The target is a DUF4926 domain-containing protein from Cyanophyceae.

Target sequence: MNNFKELDMVALTEDRQTTHFETGVPITLYKRQVGTIVMEYDGKAFEVEFSNNDGTTYAMETVPANQLILLHYQLVTAIA

Starting nanobody, numbered sequentially rather than by an antibody scheme: EVQLVESGGGLVQPGGSLTLSCAASGFTGTPSIMAWYRQAPGKKRELVAFILRNGSTTYMDSVKGRFTISRDNAKNSVYLQMNSLRAEDTAVYYCAAGQGLGSNLSWGQGTLVTVSS

Predicted structure:
Amino acid sequence: MNNFKELDMVALTEDRQTTHFETGVPITLYKRQVGTIVMEYDGKAFEVEFSNNDGTTYAMETVPANQLILLHYQLVTAIA
Amino acid sequence: EVQLVESGGGLVQPGGSLTLSCAASGFTGTPSIMAWYRQAPGKKRELVAFILRNGSTTYMDSVKGRFTISRDNAKNSVYLQMNSLRAEDTAVYYCAAGQGLGSNLSWGQGTLVTVSS
Repeated sequence: MNNFKELDMVALTEDRQTTHFETGVPITLYKRQVGTIVMEYDGKAFEVEFSNNDGTTYAMETVPANQLILLHYQLVTAIA
Repeated sequence: EVQLVESGGGLVQPGGSLTLSCAASGFTGTPSIMAWYRQAPGKKRELVAFILRNGSTTYMDSVKGRFTISRDNAKNSVYLQMNSLRAEDTAVYYCAAGQGLGSNLSWGQGTLVTVSS
């Protein structure tokens, strides 16, 4: 698998405690919660944006690479 | 109509400082996210820093400790204080604002920062 890159869709491999970035209310991001990579930190960690269905963001998280799994939203055409 | 206007770019020596400003107009209310991006010639545009409506800030690694993002929600303005500037910081800096970084952002036209001895 290639390294993660900006705009990749990813899922958490474990639960995380955080706060809602607008309200500050404590929330849990659960294993398999889906987000989008918005920034890379030296290939070791990534900033991940978690958004509601209407496109509004509810969390921004710095997540180590080993706590993310790449997701394929689009049809994968890797097999010839 | 939403408009973002950057200012404050210019020529500065290495080790110098510069403040970028961006005034947003036409938003209904206060944008959830305001950000600075930059693009050097021949390179991809990269996110430099962003600031949430509640004041929380995030920076790319190469600018941490040197750049400070701030915002004035009453003016819908965002600022980037750039200290200890290096030649690698030379780029066109773009202001962006919206409800999320992965959504439709509004963009400014850019302001050039040149760091050269």

The structures and binding effects below were computed, so treat them as plausible estimates and not as measurements.

Trial 1 made L101H in CDR3. The starting design had no reliable placement on the target, so Leu101 had no assignable contacts. The variant scored below it and was equally unsettled, leaving no structural explanation.

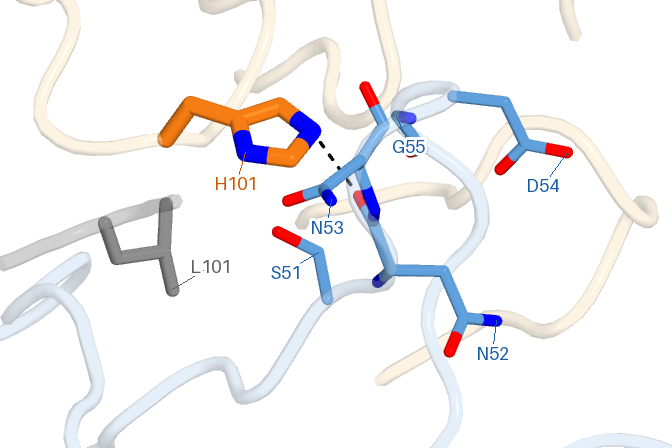
L101H near target Ser51, Asn52 and Gly55, with the old binder laid onto the new pose (old side chain gray, new one orange, target residues blue). Throughout, dashed lines are the polar contacts of just the one model drawn; the text counts only contacts that most of the models share.

Trial 2 tried T58Y in CDR2, where the partners of Thr58 were also unknown. Predicted binding was weaker. With the binding mode still uncertain, the cause was unclear, and the start remained the parent, meaning the best design so far.

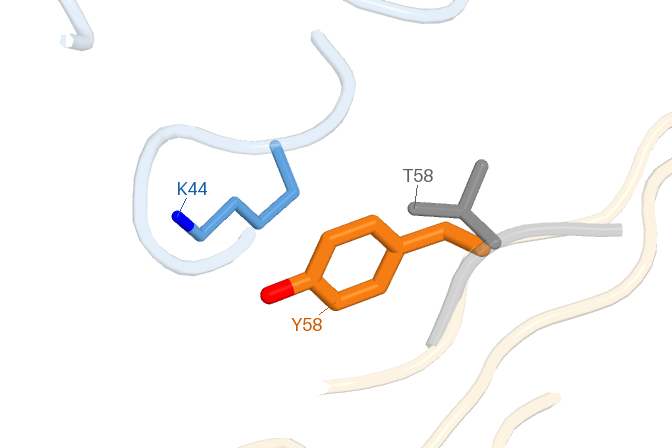
T58Y near target Lys44, with the old binder laid onto the new pose.

Trial 3 made G100S, replacing a CDR3 glycine with no defined contacts. This variant was predicted to bind far better and became the parent. The nanobody now had a definite placement, with Ser100 hydrogen bonding to target Glu49. Serine probably helped by offering a small hydrogen bond donor and making the loop less flexible.

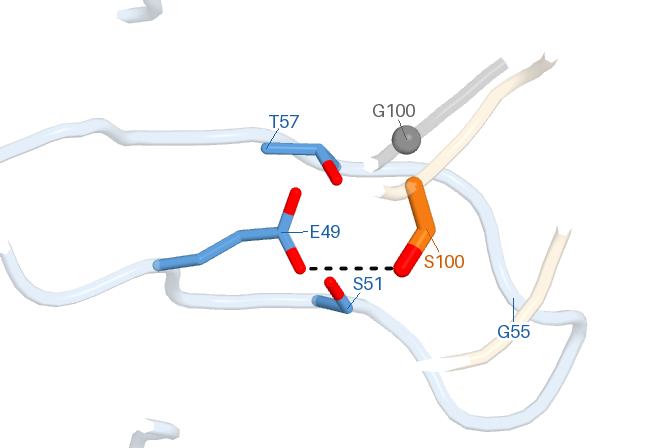
G100S with target Glu49, Ser51, Gly55 and Thr57.

Trial 4 combined S32Y+I33V+F50S. In CDR1, Ser32 had hydrogen bonded to target Glu22 and Ile33 had rested against target Phe21, while Phe50 in CDR2 had covered target Met39, Glu47 and Met60. The modelled interaction got much weaker, and no dependable complex remained. Removing the ring from two methionines was a plausible cause, though the three substitutions were not separated.

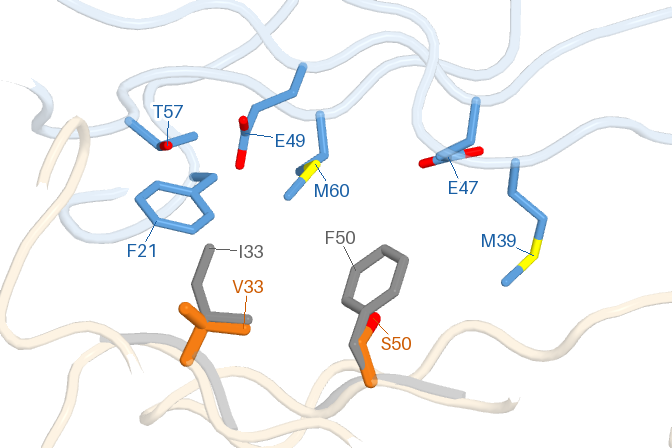
F50S and I33V laid onto the earlier pose, near target Phe21, Met39, Glu47 and Met60.

Trial 5 changed that phenylalanine alone, with F50V. The variant was expected to be a weaker binder. Val50 only grazed target Met60, and binder Ser100 lost its bond to target Glu49. Valine was apparently too short to cover the patch.

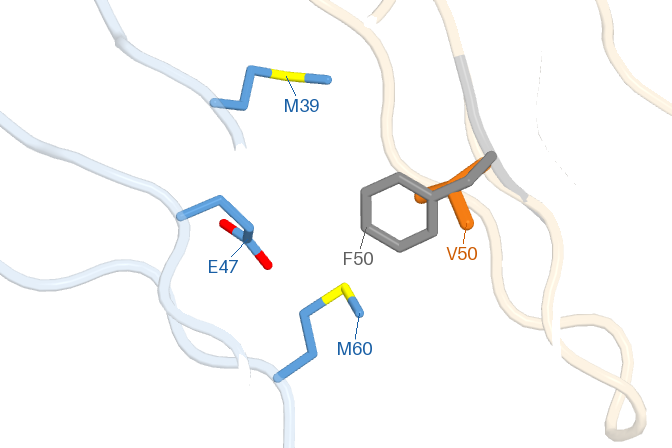
F50V with target Met39, Glu47 and Met60.

Trial 6 made S100F at the serine bonded to target Glu49. It scored far below the parent and could not be placed reliably. A phenyl ring cannot donate that hydrogen bond and was probably too bulky for this polar spot.

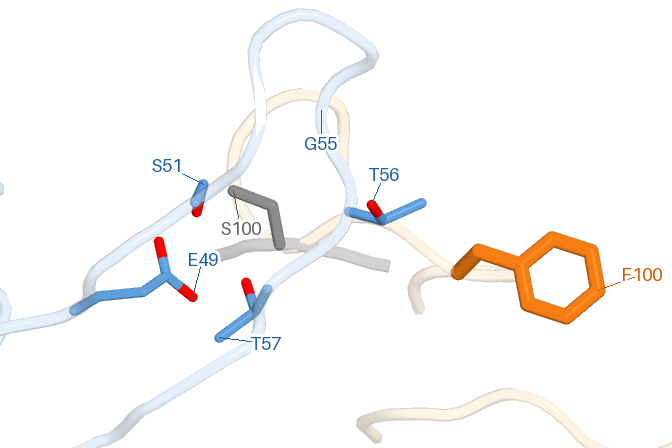
S100F laid onto the earlier pose, near target Glu49, Gly55 and Thr57.

Trial 7 tested L101S. Leu101 had leaned on target Val38 while its backbone bonded to target Glu49. Predicted binding was much weaker, with no clear binding mode. Since serine can make the same backbone bond, the missing hydrophobic side chain was the likelier cause.

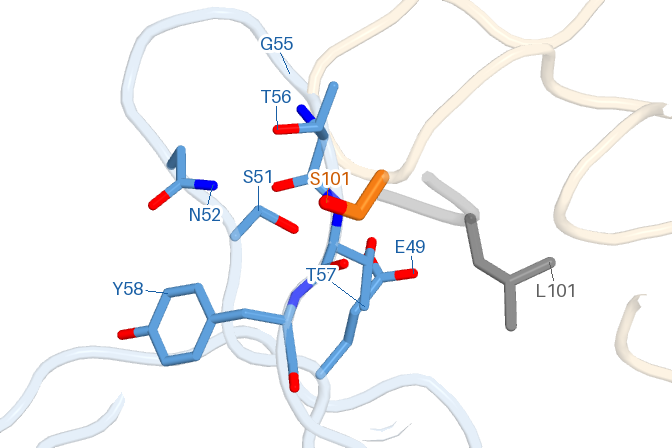
L101S laid onto the earlier pose, near target Glu49, Ser51 and Thr57.

Trial 8, F50L, returned to the ring over target Met39, Glu47 and Met60. The variant was predicted to bind far worse, and its placement became uncertain. Hydrophobicity alone seemed insufficient here, although the contacts did not explain why leucine fared worse than valine.

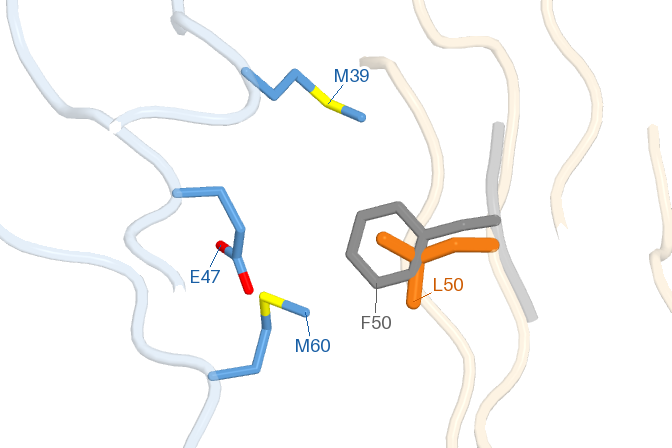
F50L with target Met39, Glu47 and Met60.

Trial 9 paired T58R+S103R. Thr58 had only brushed target Met39 and Tyr41, and Ser103 in CDR3 had hardly reached target Gly55. The modelled interaction got stronger, and both substitutions were carried forward. Arg58 formed a salt bridge with target Glu47, while Arg103 lay against target Gly55 and bonded to the backbone of target Asn52. Binder Ser100 switched from target Glu49 to the Gly55 backbone. Longer, positive side chains plausibly suited this acidic surface, but neither could be credited alone.

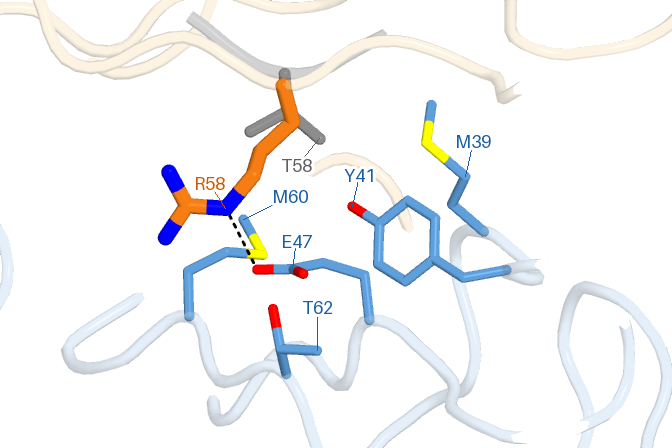
T58R with target Met39, Tyr41, Glu47 and Met60.

Trial 10 made S32R+R58S+G102L. Ser32 had bonded to target Glu22, Arg58 to target Glu47, and the backbone of Gly102 in CDR3 to target Glu49. The combination scored below the parent. Arg32 made a salt bridge with target Glu22, Ser58 bonded to target Tyr41, and Leu102 met target Thr36, Val38 and Glu49. These gains may not have repaid the loss of the Glu47 salt bridge and of a backbone bond between binder Gln99 and target Thr57.

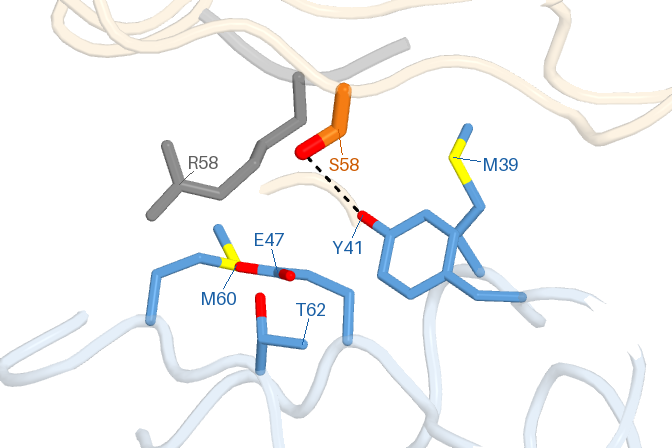
R58S with target Met39, Tyr41 and Glu47.

Trial 11 applied S100G to the serine now bonded to the backbone of target Gly55. Predicted binding was weaker. Gly100 made only glancing contact, binder Gln99 left target Thr56, and binder Arg103 lost its hold on target Asn52 and Gly55. This suggested that serine helped organize the surrounding loop.

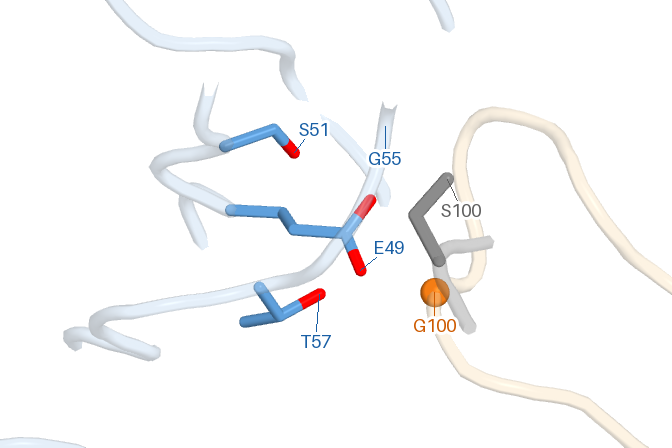
S100G with target Glu49, Ser51, Gly55 and Thr57.

Trial 12 tried S32Y+L52A, changing the serine bonded to target Glu22 and a CDR2 leucine lying against target Phe21. The pair was predicted to bind worse. Tyr32 contacted target Thr56 instead, and Ala52 still reached Phe21, but binder Phe50 slipped off target Met39. Either the lost hydrogen bond or the smaller side chain at 52 could have contributed.

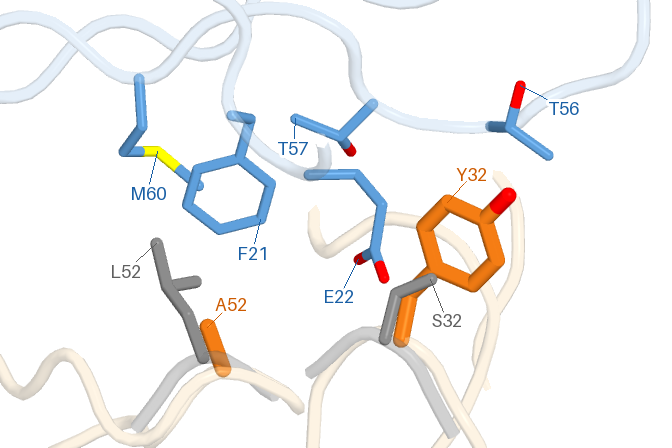
S32Y and L52A with target Phe21, Glu22, Thr56 and Met60.

Trial 13 made R53I in CDR2, where Arg53 had formed a salt bridge with target Glu22. The variant was expected to be a stronger binder and became the parent. Ile53 settled against target Phe21 and Glu22, and binder Ile33, Leu52 and Asn54 gained contacts with target Thr57, Met60 and Phe21, respectively. Closer packing apparently outweighed both the salt bridge and the bond from binder Ser100 to target Gly55, which also disappeared.

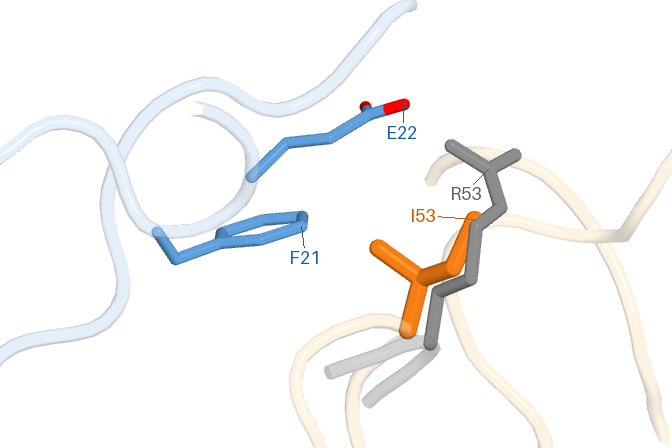
R53I with target Phe21 and Glu22.

Trial 14 tested L52Y at the leucine touching target Phe21 and Met60. The modelled interaction got much weaker. Tyr52 kept both partners, reached target Thr57 and bonded to target Glu49, yet binder Ile33, Phe50 and Asn54 lost contacts. The larger ring probably displaced its neighbors.

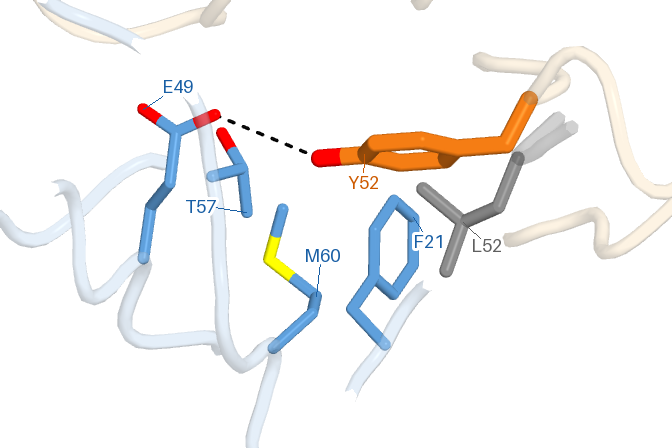
L52Y with target Phe21, Glu49, Thr57 and Met60.

Trial 15 combined R58F+Q99Y+G102T. Arg58 had paired with target Glu47 and bonded to the backbone of target Met60. Gln99 had touched target Thr56 and made backbone bonds to target Thr57, while the Gly102 backbone had bonded to target Glu49. The variant scored above the parent, and all three substitutions were kept. Phe58 lay across target Glu47 and Met60, and Tyr99 preserved the glutamine's contacts. Thr102 retained the backbone bond, added a side-chain bond to Glu49 and touched target Thr36. Binder Phe50 also shifted from target Glu47 toward Val38. Both packing and hydrogen bonding may have helped, in unknown shares.

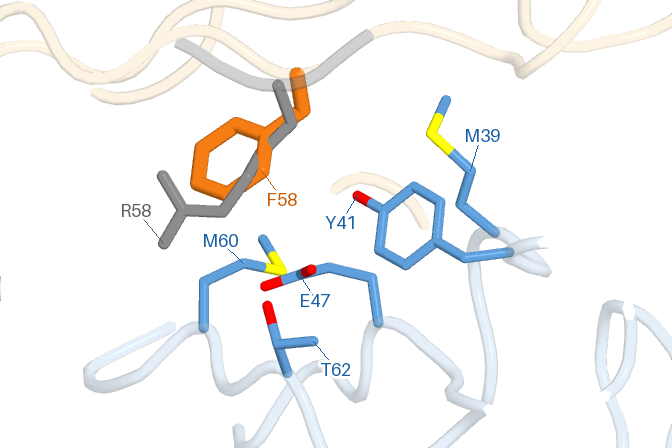
R58F with target Met39, Tyr41, Glu47 and Met60.

Trial 16 made F58M+Y99R+N104I. Phe58 had covered target Glu47 and Met60, Tyr99 had run along target Thr56 and Thr57, and Asn104 in CDR3 had skimmed target Gly55. Predicted binding was far weaker. No trustworthy complex emerged, so the loss could not be traced to one substitution.

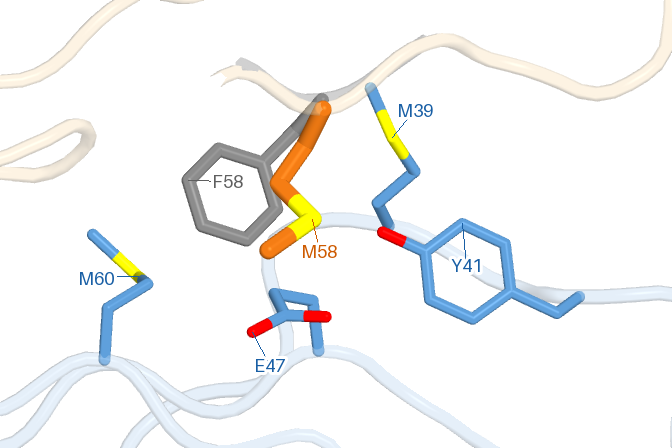
F58M laid onto the earlier pose, near target Met39, Tyr41, Glu47 and Met60.

Trial 17 repeated S100G in the current parent, where Ser100 bonded to target Glu49 and Thr57. It was predicted to bind worse. Glycine made neither bond, and binder Ile33 and Ile53 lost contact with target Thr57 and Phe21, respectively. Serine again seemed to support packing beyond its own site.

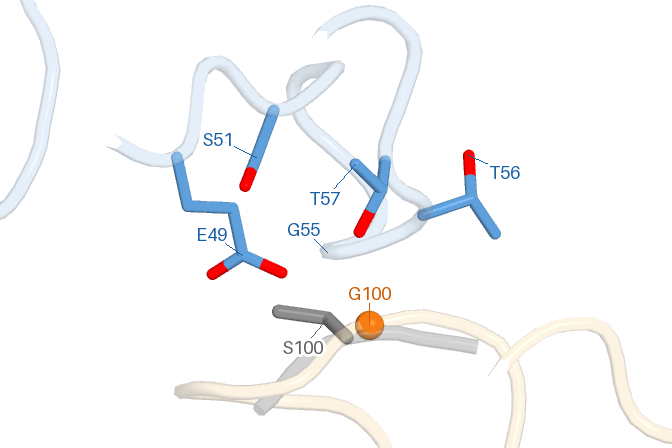
S100G with target Glu49, Gly55, Thr56 and Thr57.

Trial 18 tried I33H+Y59I+L101R. Ile33 had touched target Thr57, Tyr59 in CDR2 had grazed target Met39 and Tyr41, and Leu101 had rested on target Val38 with its backbone bonded to Glu49. The variant scored far below the parent and lacked a reliable placement. Putting a charge against Val38 was one possible cause, but it was not tested alone.

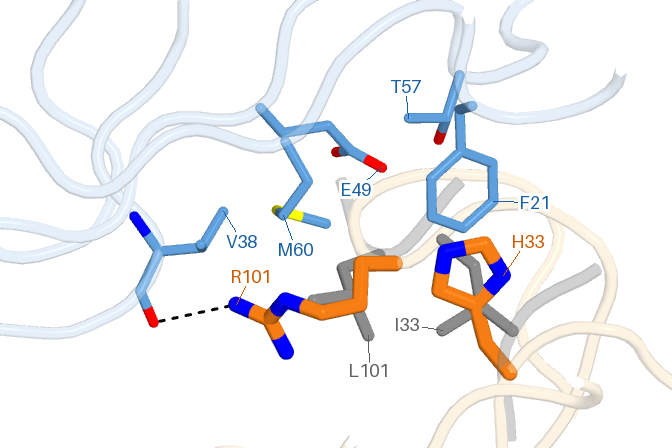
L101R and I33H with target Phe21, Val38, Glu49 and Thr57.

Trial 19 made F58L at the ring lying on target Glu47 and Met60. The variant was expected to be a much weaker binder. Leu58 contacted target Met39, Tyr41 and Glu47 but no longer Met60. Despite some new packing elsewhere, binder Phe50 lost target Val38 and Met39, and binder Ile53 lost target Phe21. The flat ring at 58 probably helped seat the whole of CDR2.

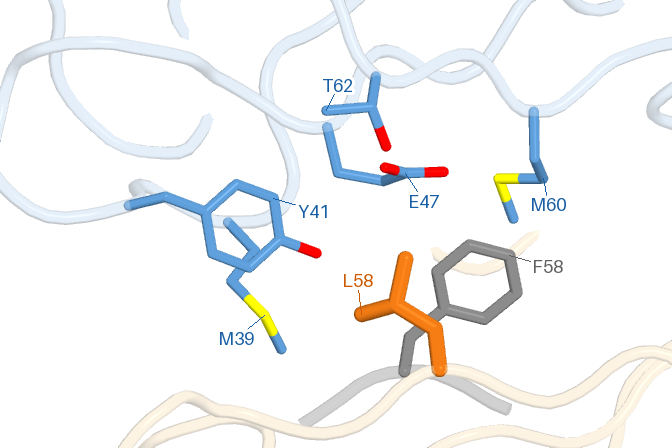
F58L with target Met39, Tyr41, Glu47 and Met60.

The best design overall came from trial 15. It carried R53I+T58F+Q99Y+G100S+G102T+S103R, had a confidently modelled interface, and was predicted to bind far better than the start.

Final sequence: EVQLVESGGGLVQPGGSLTLSCAASGFTGTPSIMAWYRQAPGKKRELVAFILINGSTFYMDSVKGRFTISRDNAKNSVYLQMNSLRAEDTAVYYCAAGYSLTRNLSWGQGTLVTVSS

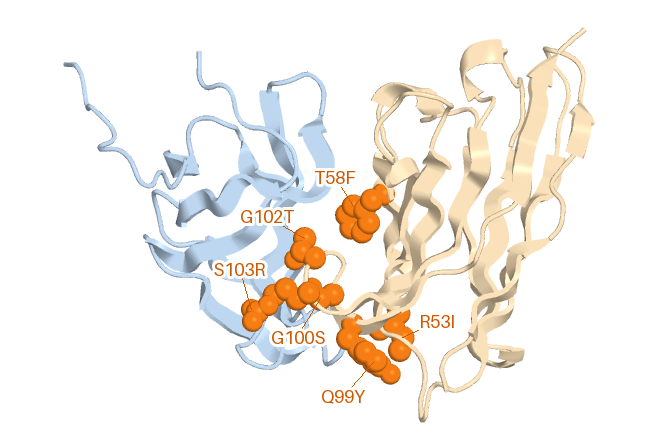
The final complex, with the target pale blue, the binder pale orange and side chains that differ from the start as orange spheres.

The predictions favored a binder that covered the target's nonpolar patches with well-fitted side chains. That meant Phe50 over target Val38, Met39 and Met60, Phe58 over target Glu47 and Met60, Leu52 and Ile53 around target Phe21, and Leu101 on target Val38. They also favored a CDR3 that hydrogen bonded to target Glu49 and Thr57 through its backbone and a small polar Ser100. Tyr99, Thr102 and Arg103 fitted this arrangement, though each arrived alongside other substitutions.

On the binder, the predictions argued against aliphatic replacements for Phe50 or Phe58, tyrosine at 52, glycine or phenylalanine at 100, and polar residues at 101. Although the target is acidic, the best design kept neither the salt bridge to its Glu22 nor the one to its Glu47, and extra local contacts often failed to pay when neighboring residues lost theirs.